# Fitting a minibinder to a mostly polar surface

How does a small protein grip a surface that water already solvates well? The target here is the phosphatase-like domain of a beta-lactamase hydrolase-like protein from Filomicrobium. Its site spans strand, loops and helices, with a few hydrophobic side chains scattered among polar and charged ones. A binder must match that shape while compensating the polar groups it strips of water.

Target sequence: MQNLITINKDFAVAKSEPHPEQLKEFAADGFRSIVNLQPKEEKQKIPEDVERRLAKEAGLTYRHIAVSRNELDSQVVEKFRQEVETLPKPVVVHCASGKRAGALTMMHVGVTTNQSGEETLQHAKAIGFDCDTPQLANFIRDYVDRARDA

Starting minibinder, 70 residues: SSGVPEPISLEEFERLMREVIELLERQGKSRGPSERLARQGAENPSARRWIAADARAELRRLRRAERRAR

Every structure and outcome here is computed rather than measured. Each mutant is compared with the baseline, the best design up to that point.

## A47L

Q: What happens when the binder's Ala47, in helix 3, becomes leucine?

A: The modelled interface deteriorates sharply. Alanine rests against target Ile127. Leucine also reaches target Ala126, but binder Ser46 loses its packing and hydrogen bond there, and binder Arg36 leaves target Thr6. The extra bulk probably pries the surfaces apart, and Ala47 stays.

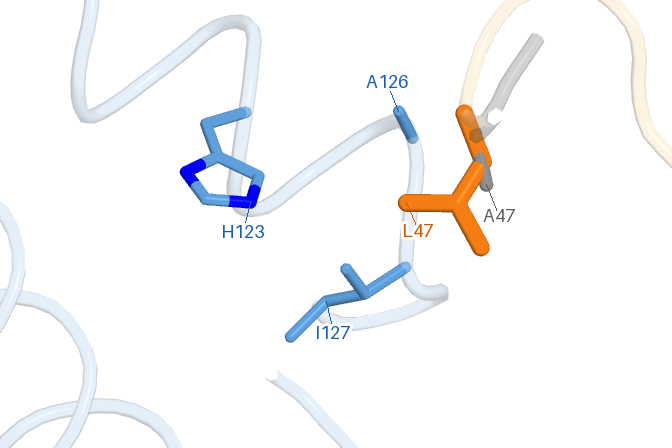
A47L with target His123, Ala126 and Ile127, showing the old side chain in gray, the new one in orange and target residues in blue. The close-ups each come from a single predicted structure, whose polar contacts are dashed; the text goes by what most predictions agree on, which may be fewer bonds.

## S30N

Q: How does asparagine fare in place of Ser30, in a binder loop?

A: The modelled interaction gets stronger. Serine only grazes target Gly30, whereas asparagine hydrogen-bonds to its backbone. The longer amide plausibly spans a gap that the hydroxyl cannot. S30N joins the baseline.

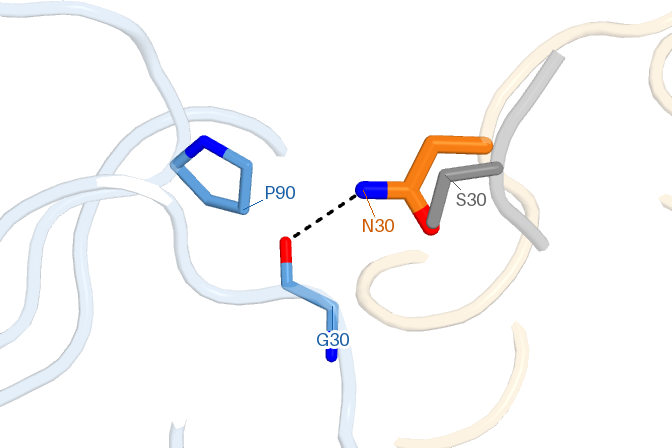
S30N with target Gly30 and Pro90.

## L37T

Q: Suppose the binder's Leu37, in helix 2, becomes threonine. What follows?

A: A much weaker modelled interaction, so leucine stays. Both residues lie against target Thr6 and Asn8, and the partners alone do not explain the loss. Threonine, shorter and branched near the backbone, may fill the space poorly.

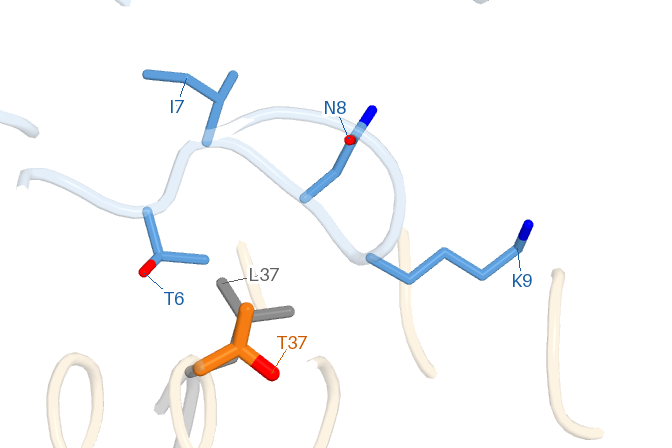
L37T with target Thr6, Ile7, Asn8 and Lys9.

## D54N

Q: What does swapping the binder's Asp54, in helix 3, for its neutral amide do?

A: The modelled interface deteriorates. Aspartate makes faint contact with target Asn8 and Lys9, and asparagine with target Ile7 and Asn8. Binder Arg61 also moves away from the like-charged Lys9, yet any relief is evidently insufficient. Lost attraction between the acid and that lysine is a plausible cause. Asp54 is kept.

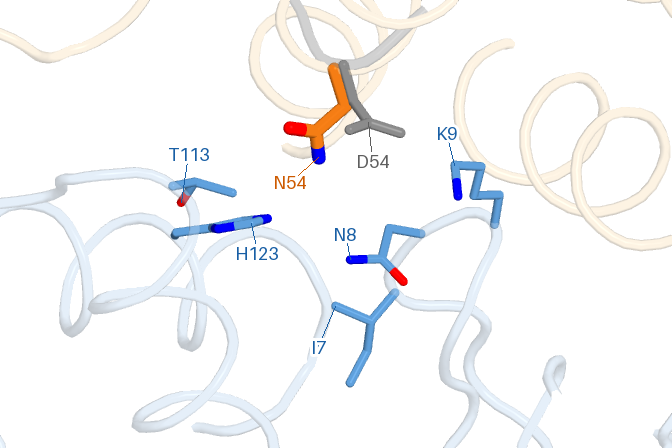
D54N with target Ile7, Asn8, Lys9, Thr113 and His123.

## Q40S

Q: What if Gln40, in the binder's helix 2, shrinks to serine?

A: The modelled interaction is essentially unchanged. Glutamine leans on target Thr6 and hydrogen-bonds to its backbone, while serine finds no lasting partner. Perhaps that bond only just repays the cost of desolvating and ordering a flexible side chain. The baseline keeps Gln40.

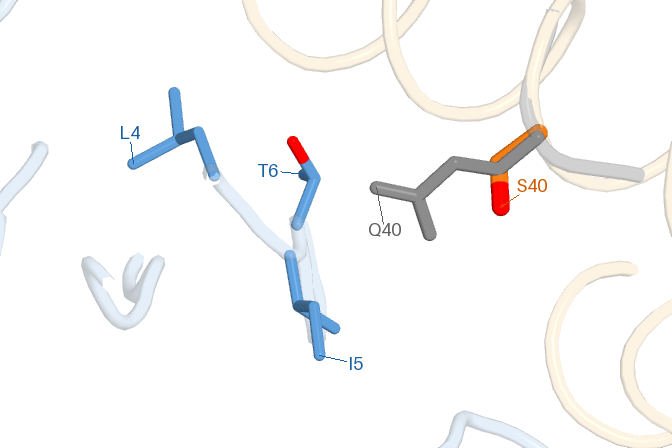
Q40S with target Leu4, Ile5 and Thr6.

## S2D

Q: Ser2 lies in the binder's N-terminal loop. How does aspartate do there?

A: The modelled interaction gets weaker, and the substitution is dropped. Serine brushes target Glu119; aspartate brushes both that residue and target Asn114. Bringing a carboxylate near another probably introduces repulsion.

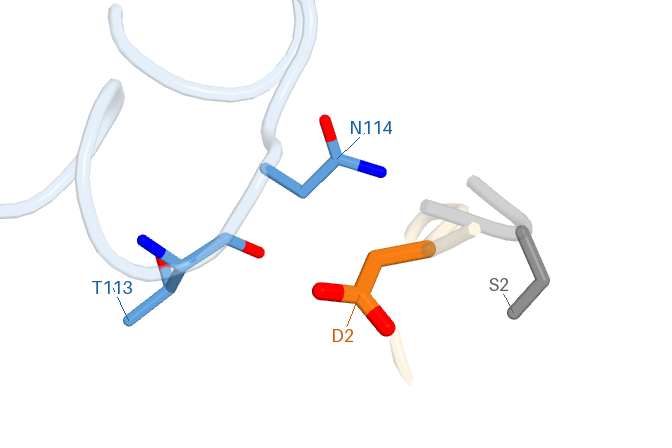
S2D with target Thr113 and Asn114.

## L37I

Q: What comes of exchanging the binder's Leu37 for its isomer, isoleucine?

A: The modelled interface deteriorates severely, although target Thr6 and Asn8 remain the partners. Isoleucine matches leucine in size and hydrophobicity, but branches at the beta carbon, as threonine does. That suggests this position depends on leucine's shape or its greater ease in a helix. Leu37 remains.

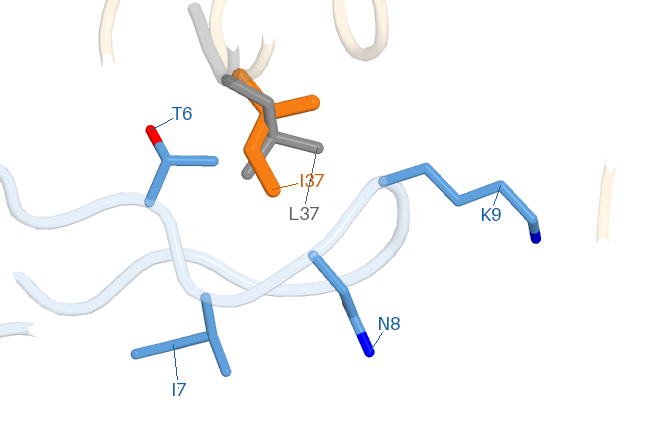
L37I with target Thr6, Ile7, Asn8 and Lys9.

## P33V

Q: What is the effect of valine in place of Pro33, in the binder's helix 2?

A: The modelled interface improves. Valine keeps proline's contacts with target Lys9 and Pro90, adds target Phe31, and forms a backbone-to-backbone hydrogen bond with target Asp29. Proline has no amide hydrogen to donate, so restoring one may explain the gain, along with the added packing.

Elsewhere, binder Ser2 gains a backbone hydrogen bond with target Asn114, binder Arg36 trades target Phe31 for Leu4, and binder Asn30 now nestles against target Gly30 without its hydrogen bond. The baseline becomes S30N+P33V.

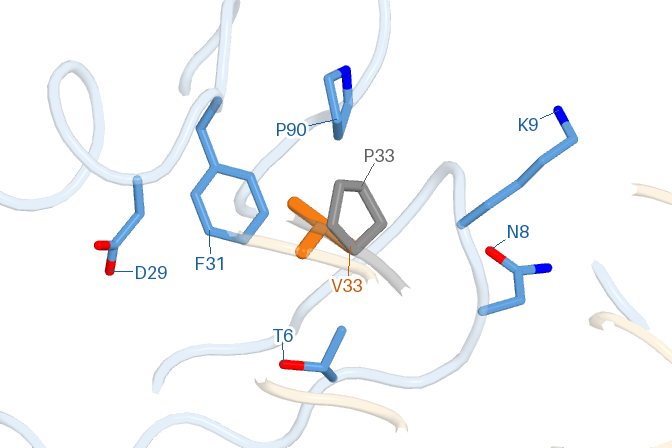
P33V with target Lys9, Asp29, Phe31 and Pro90.

## W50L

Q: How does the design respond when Trp50, in the binder's helix 3, becomes leucine?

A: The modelled interaction gets far weaker. Tryptophan spreads over target Glu119, Gln122 and His123, while leucine reaches only His123. Binder Ala47 also loses target Ile127, and binder Ser2 its bond to target Asn114. Leucine seems too small to cover this helical face, and Trp50 stays.

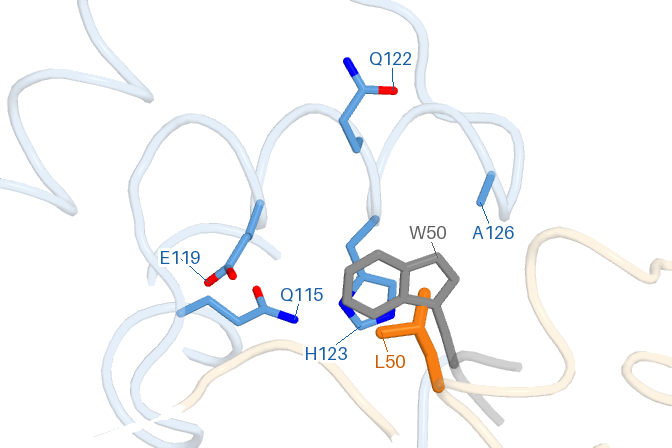
W50L with target Glu119, Gln122 and His123.

## G32E

Q: What happens if Gly32, in the binder's helix 2, becomes glutamate?

A: The modelled interface deteriorates. Glycine hardly meets target Asp29, whereas glutamate presses against it. Like charges may contribute, but there may simply be too little room for a side chain. Glycine is retained.

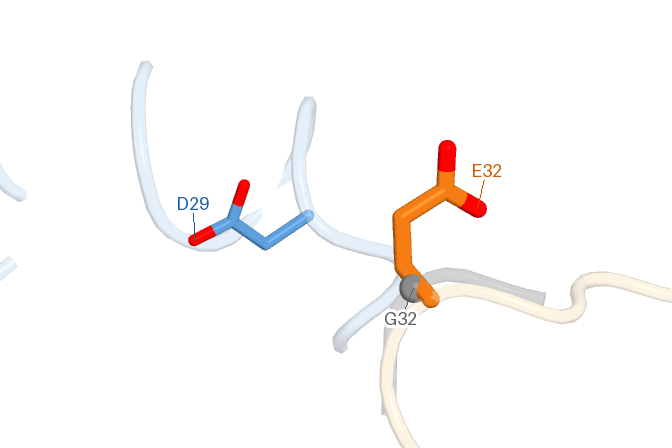
G32E with target Asp29.

## S2A

Q: What does removing the hydroxyl from the binder's Ser2 do?

A: The modelled interaction holds steady. Alanine makes the same backbone hydrogen bond with target Asn114, which requires no hydroxyl. This fits the idea that the earlier aspartate suffers from its charge. With nothing gained, Ser2 stays.

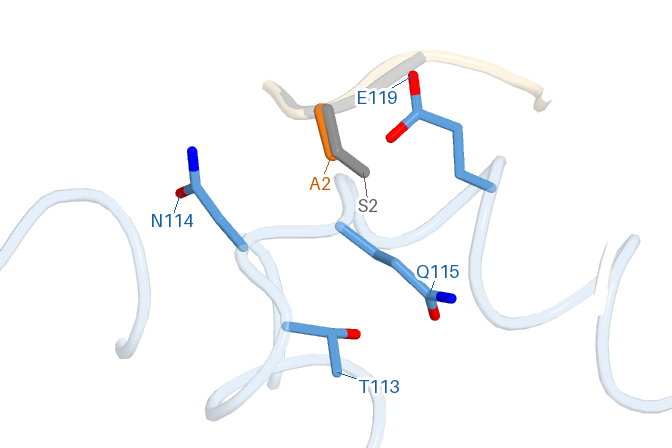
S2A with target Thr113, Asn114, Gln115 and Glu119.

## R36L

Q: How does leucine compare with Arg36 in the binder's helix 2?

A: The modelled interface comes out roughly level. Arginine touches target Leu4 and forms a salt bridge with target Asp29; leucine instead settles against target Thr6, Asp29 and Phe31. Binder Asn30 regains its hydrogen bond to target Gly30, while binder Ser2 loses its own to target Asn114. The gains and losses appear to cancel, and Arg36 is kept.

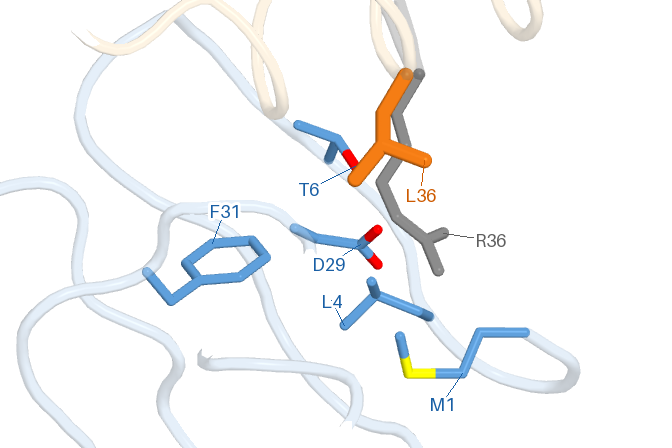
R36L with target Leu4, Thr6, Asp29 and Phe31.

## S46E

Q: What if the binder's Ser46, in helix 3, becomes glutamate?

A: Little changes in the modelled interaction. Either residue sits against target Ala126, and the added carboxylate finds no new partner, perhaps because it faces solvent. Serine remains in the baseline.

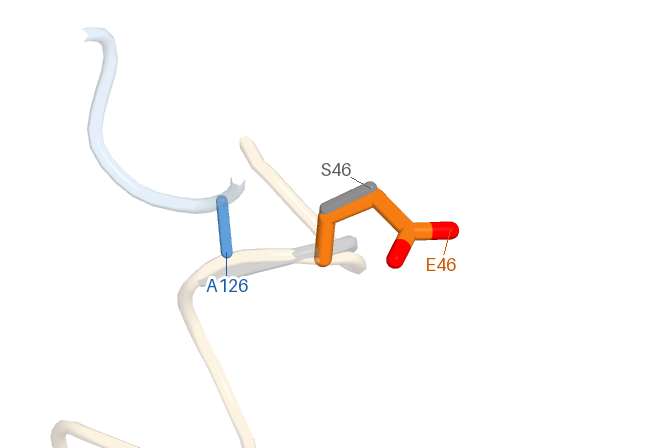
S46E with target Ala126.

## G32A

Q: What follows from adding just a methyl group to the binder's Gly32?

A: The modelled interaction weakens. Alanine turns glycine's glancing contact with target Asp29 into a closer one, and binder Ser2 loses its bond to target Asn114. Since neutral alanine and acidic glutamate both do harm, crowding is a likelier shared cause than charge. Gly32 stays.

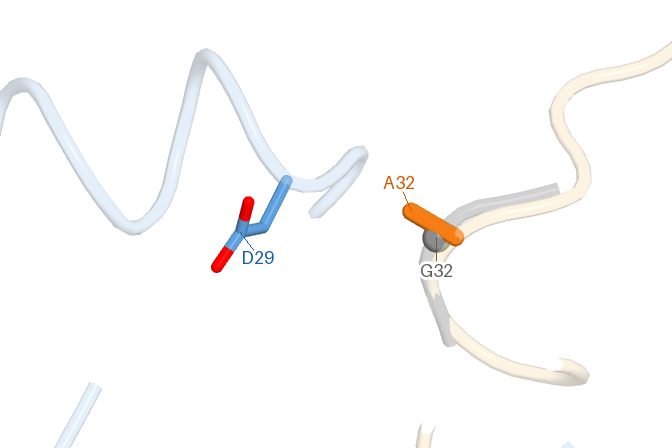
G32A with target Asp29.

## E58S

Q: How does serine fare in place of Glu58, in the binder's helix 3?

A: The modelled interface is neither clearly better nor worse. Glutamate lies along target Lys9, which serine scarcely reaches, so that contact seems to contribute little. The substitution is not carried forward.

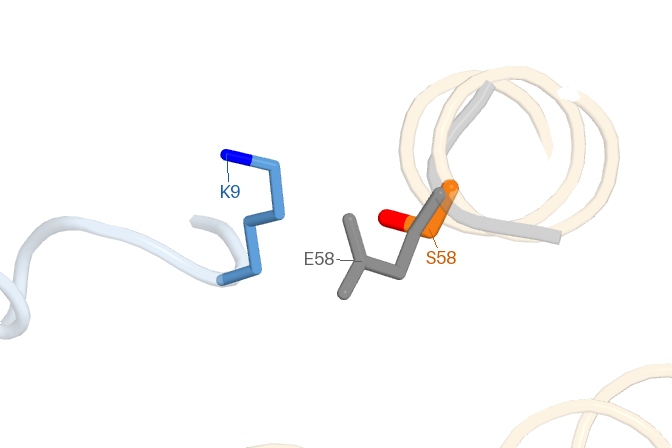
E58S with target Lys9.

## E58Q

Q: And what if the binder's Glu58 becomes glutamine, similar in length but uncharged?

A: There is no appreciable shift in the modelled interaction. Glutamine preserves the contact with target Lys9. Binder Arg36 picks up target Met1, while binder Ser1 and Ser2 lose their hydrogen bonds to target Glu119 and Asn114, respectively. The charge looks dispensable, though the baseline keeps Glu58.

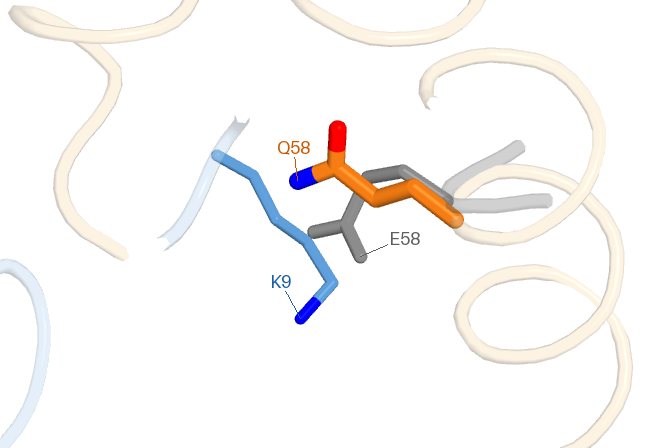
E58Q with target Lys9.

## W50F

Q: What does another aromatic residue, phenylalanine, do in place of the binder's Trp50?

A: The modelled interface deteriorates. Phenylalanine keeps target Gln122 and His123 and adds Ala126, but gives up Glu119. Binder Val4 gains target Gln122, yet binder Ser1, Ser2 and Gly3 lose their hydrogen bonds to the target. This mutant suffers less than W50L, suggesting that a flat ring partly replaces the larger indole. Trp50 is retained.

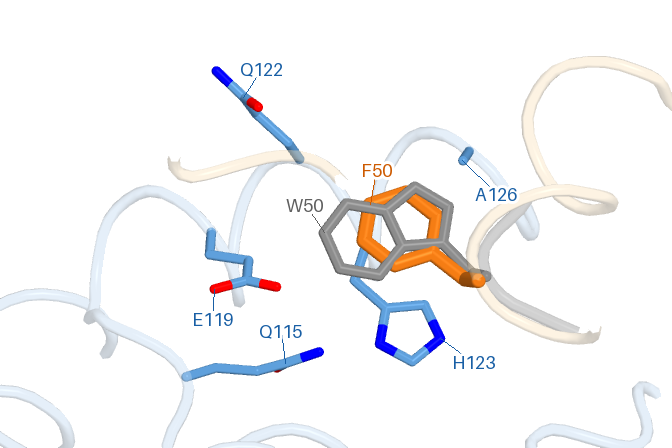
W50F with target Glu119, Gln122, His123 and Ala126.

## What this target wants from a binder

The best design overall is S30N+P33V. Its modelled interface is confidently predicted and greatly improved over the start.

Final sequence: SSGVPEPISLEEFERLMREVIELLERQGKNRGVSERLARQGAENPSARRWIAADARAELRRLRRAERRAR

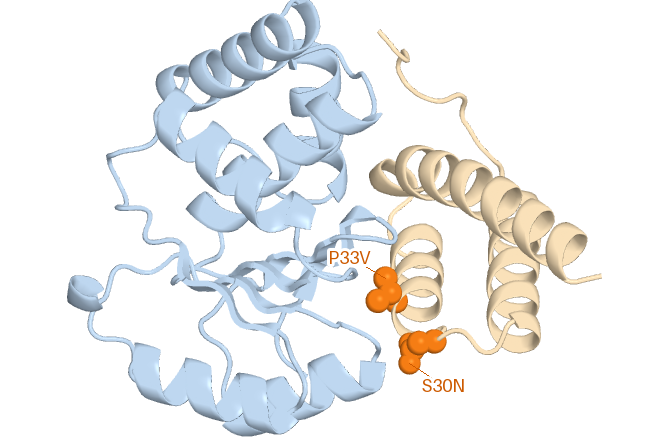
The final complex, with the target pale blue, the binder pale orange and the S30N+P33V side chains as orange spheres.

The predictions favor a binder anchored by precisely shaped side chains: Leu37 against target Thr6 and Asn8, and the broad ring of Trp50 across target Glu119, Gln122 and His123. They disfavor beta-branched residues at binder position 37 and smaller ones at 50. They also favor leaving the binder's Gly32 and Ala47 small, since the larger residues tried there add contact yet weaken the modelled interaction.

Around target Asp29 to Phe31, the predictions prefer asparagine at binder position 30 and valine at 33, the latter offering both hydrophobic packing and a free backbone amide. Their preference for charge depends on place: an acid is favored at binder position 54, near target Lys9, and disfavored at position 2, near target Glu119.

Binder positions 36, 40, 46 and 58 tolerate the substitutions tried, even where a salt bridge or hydrogen bond disappears. Polar as this surface is, the predictions favor close fit above all, at binder positions 37, 47 and 50.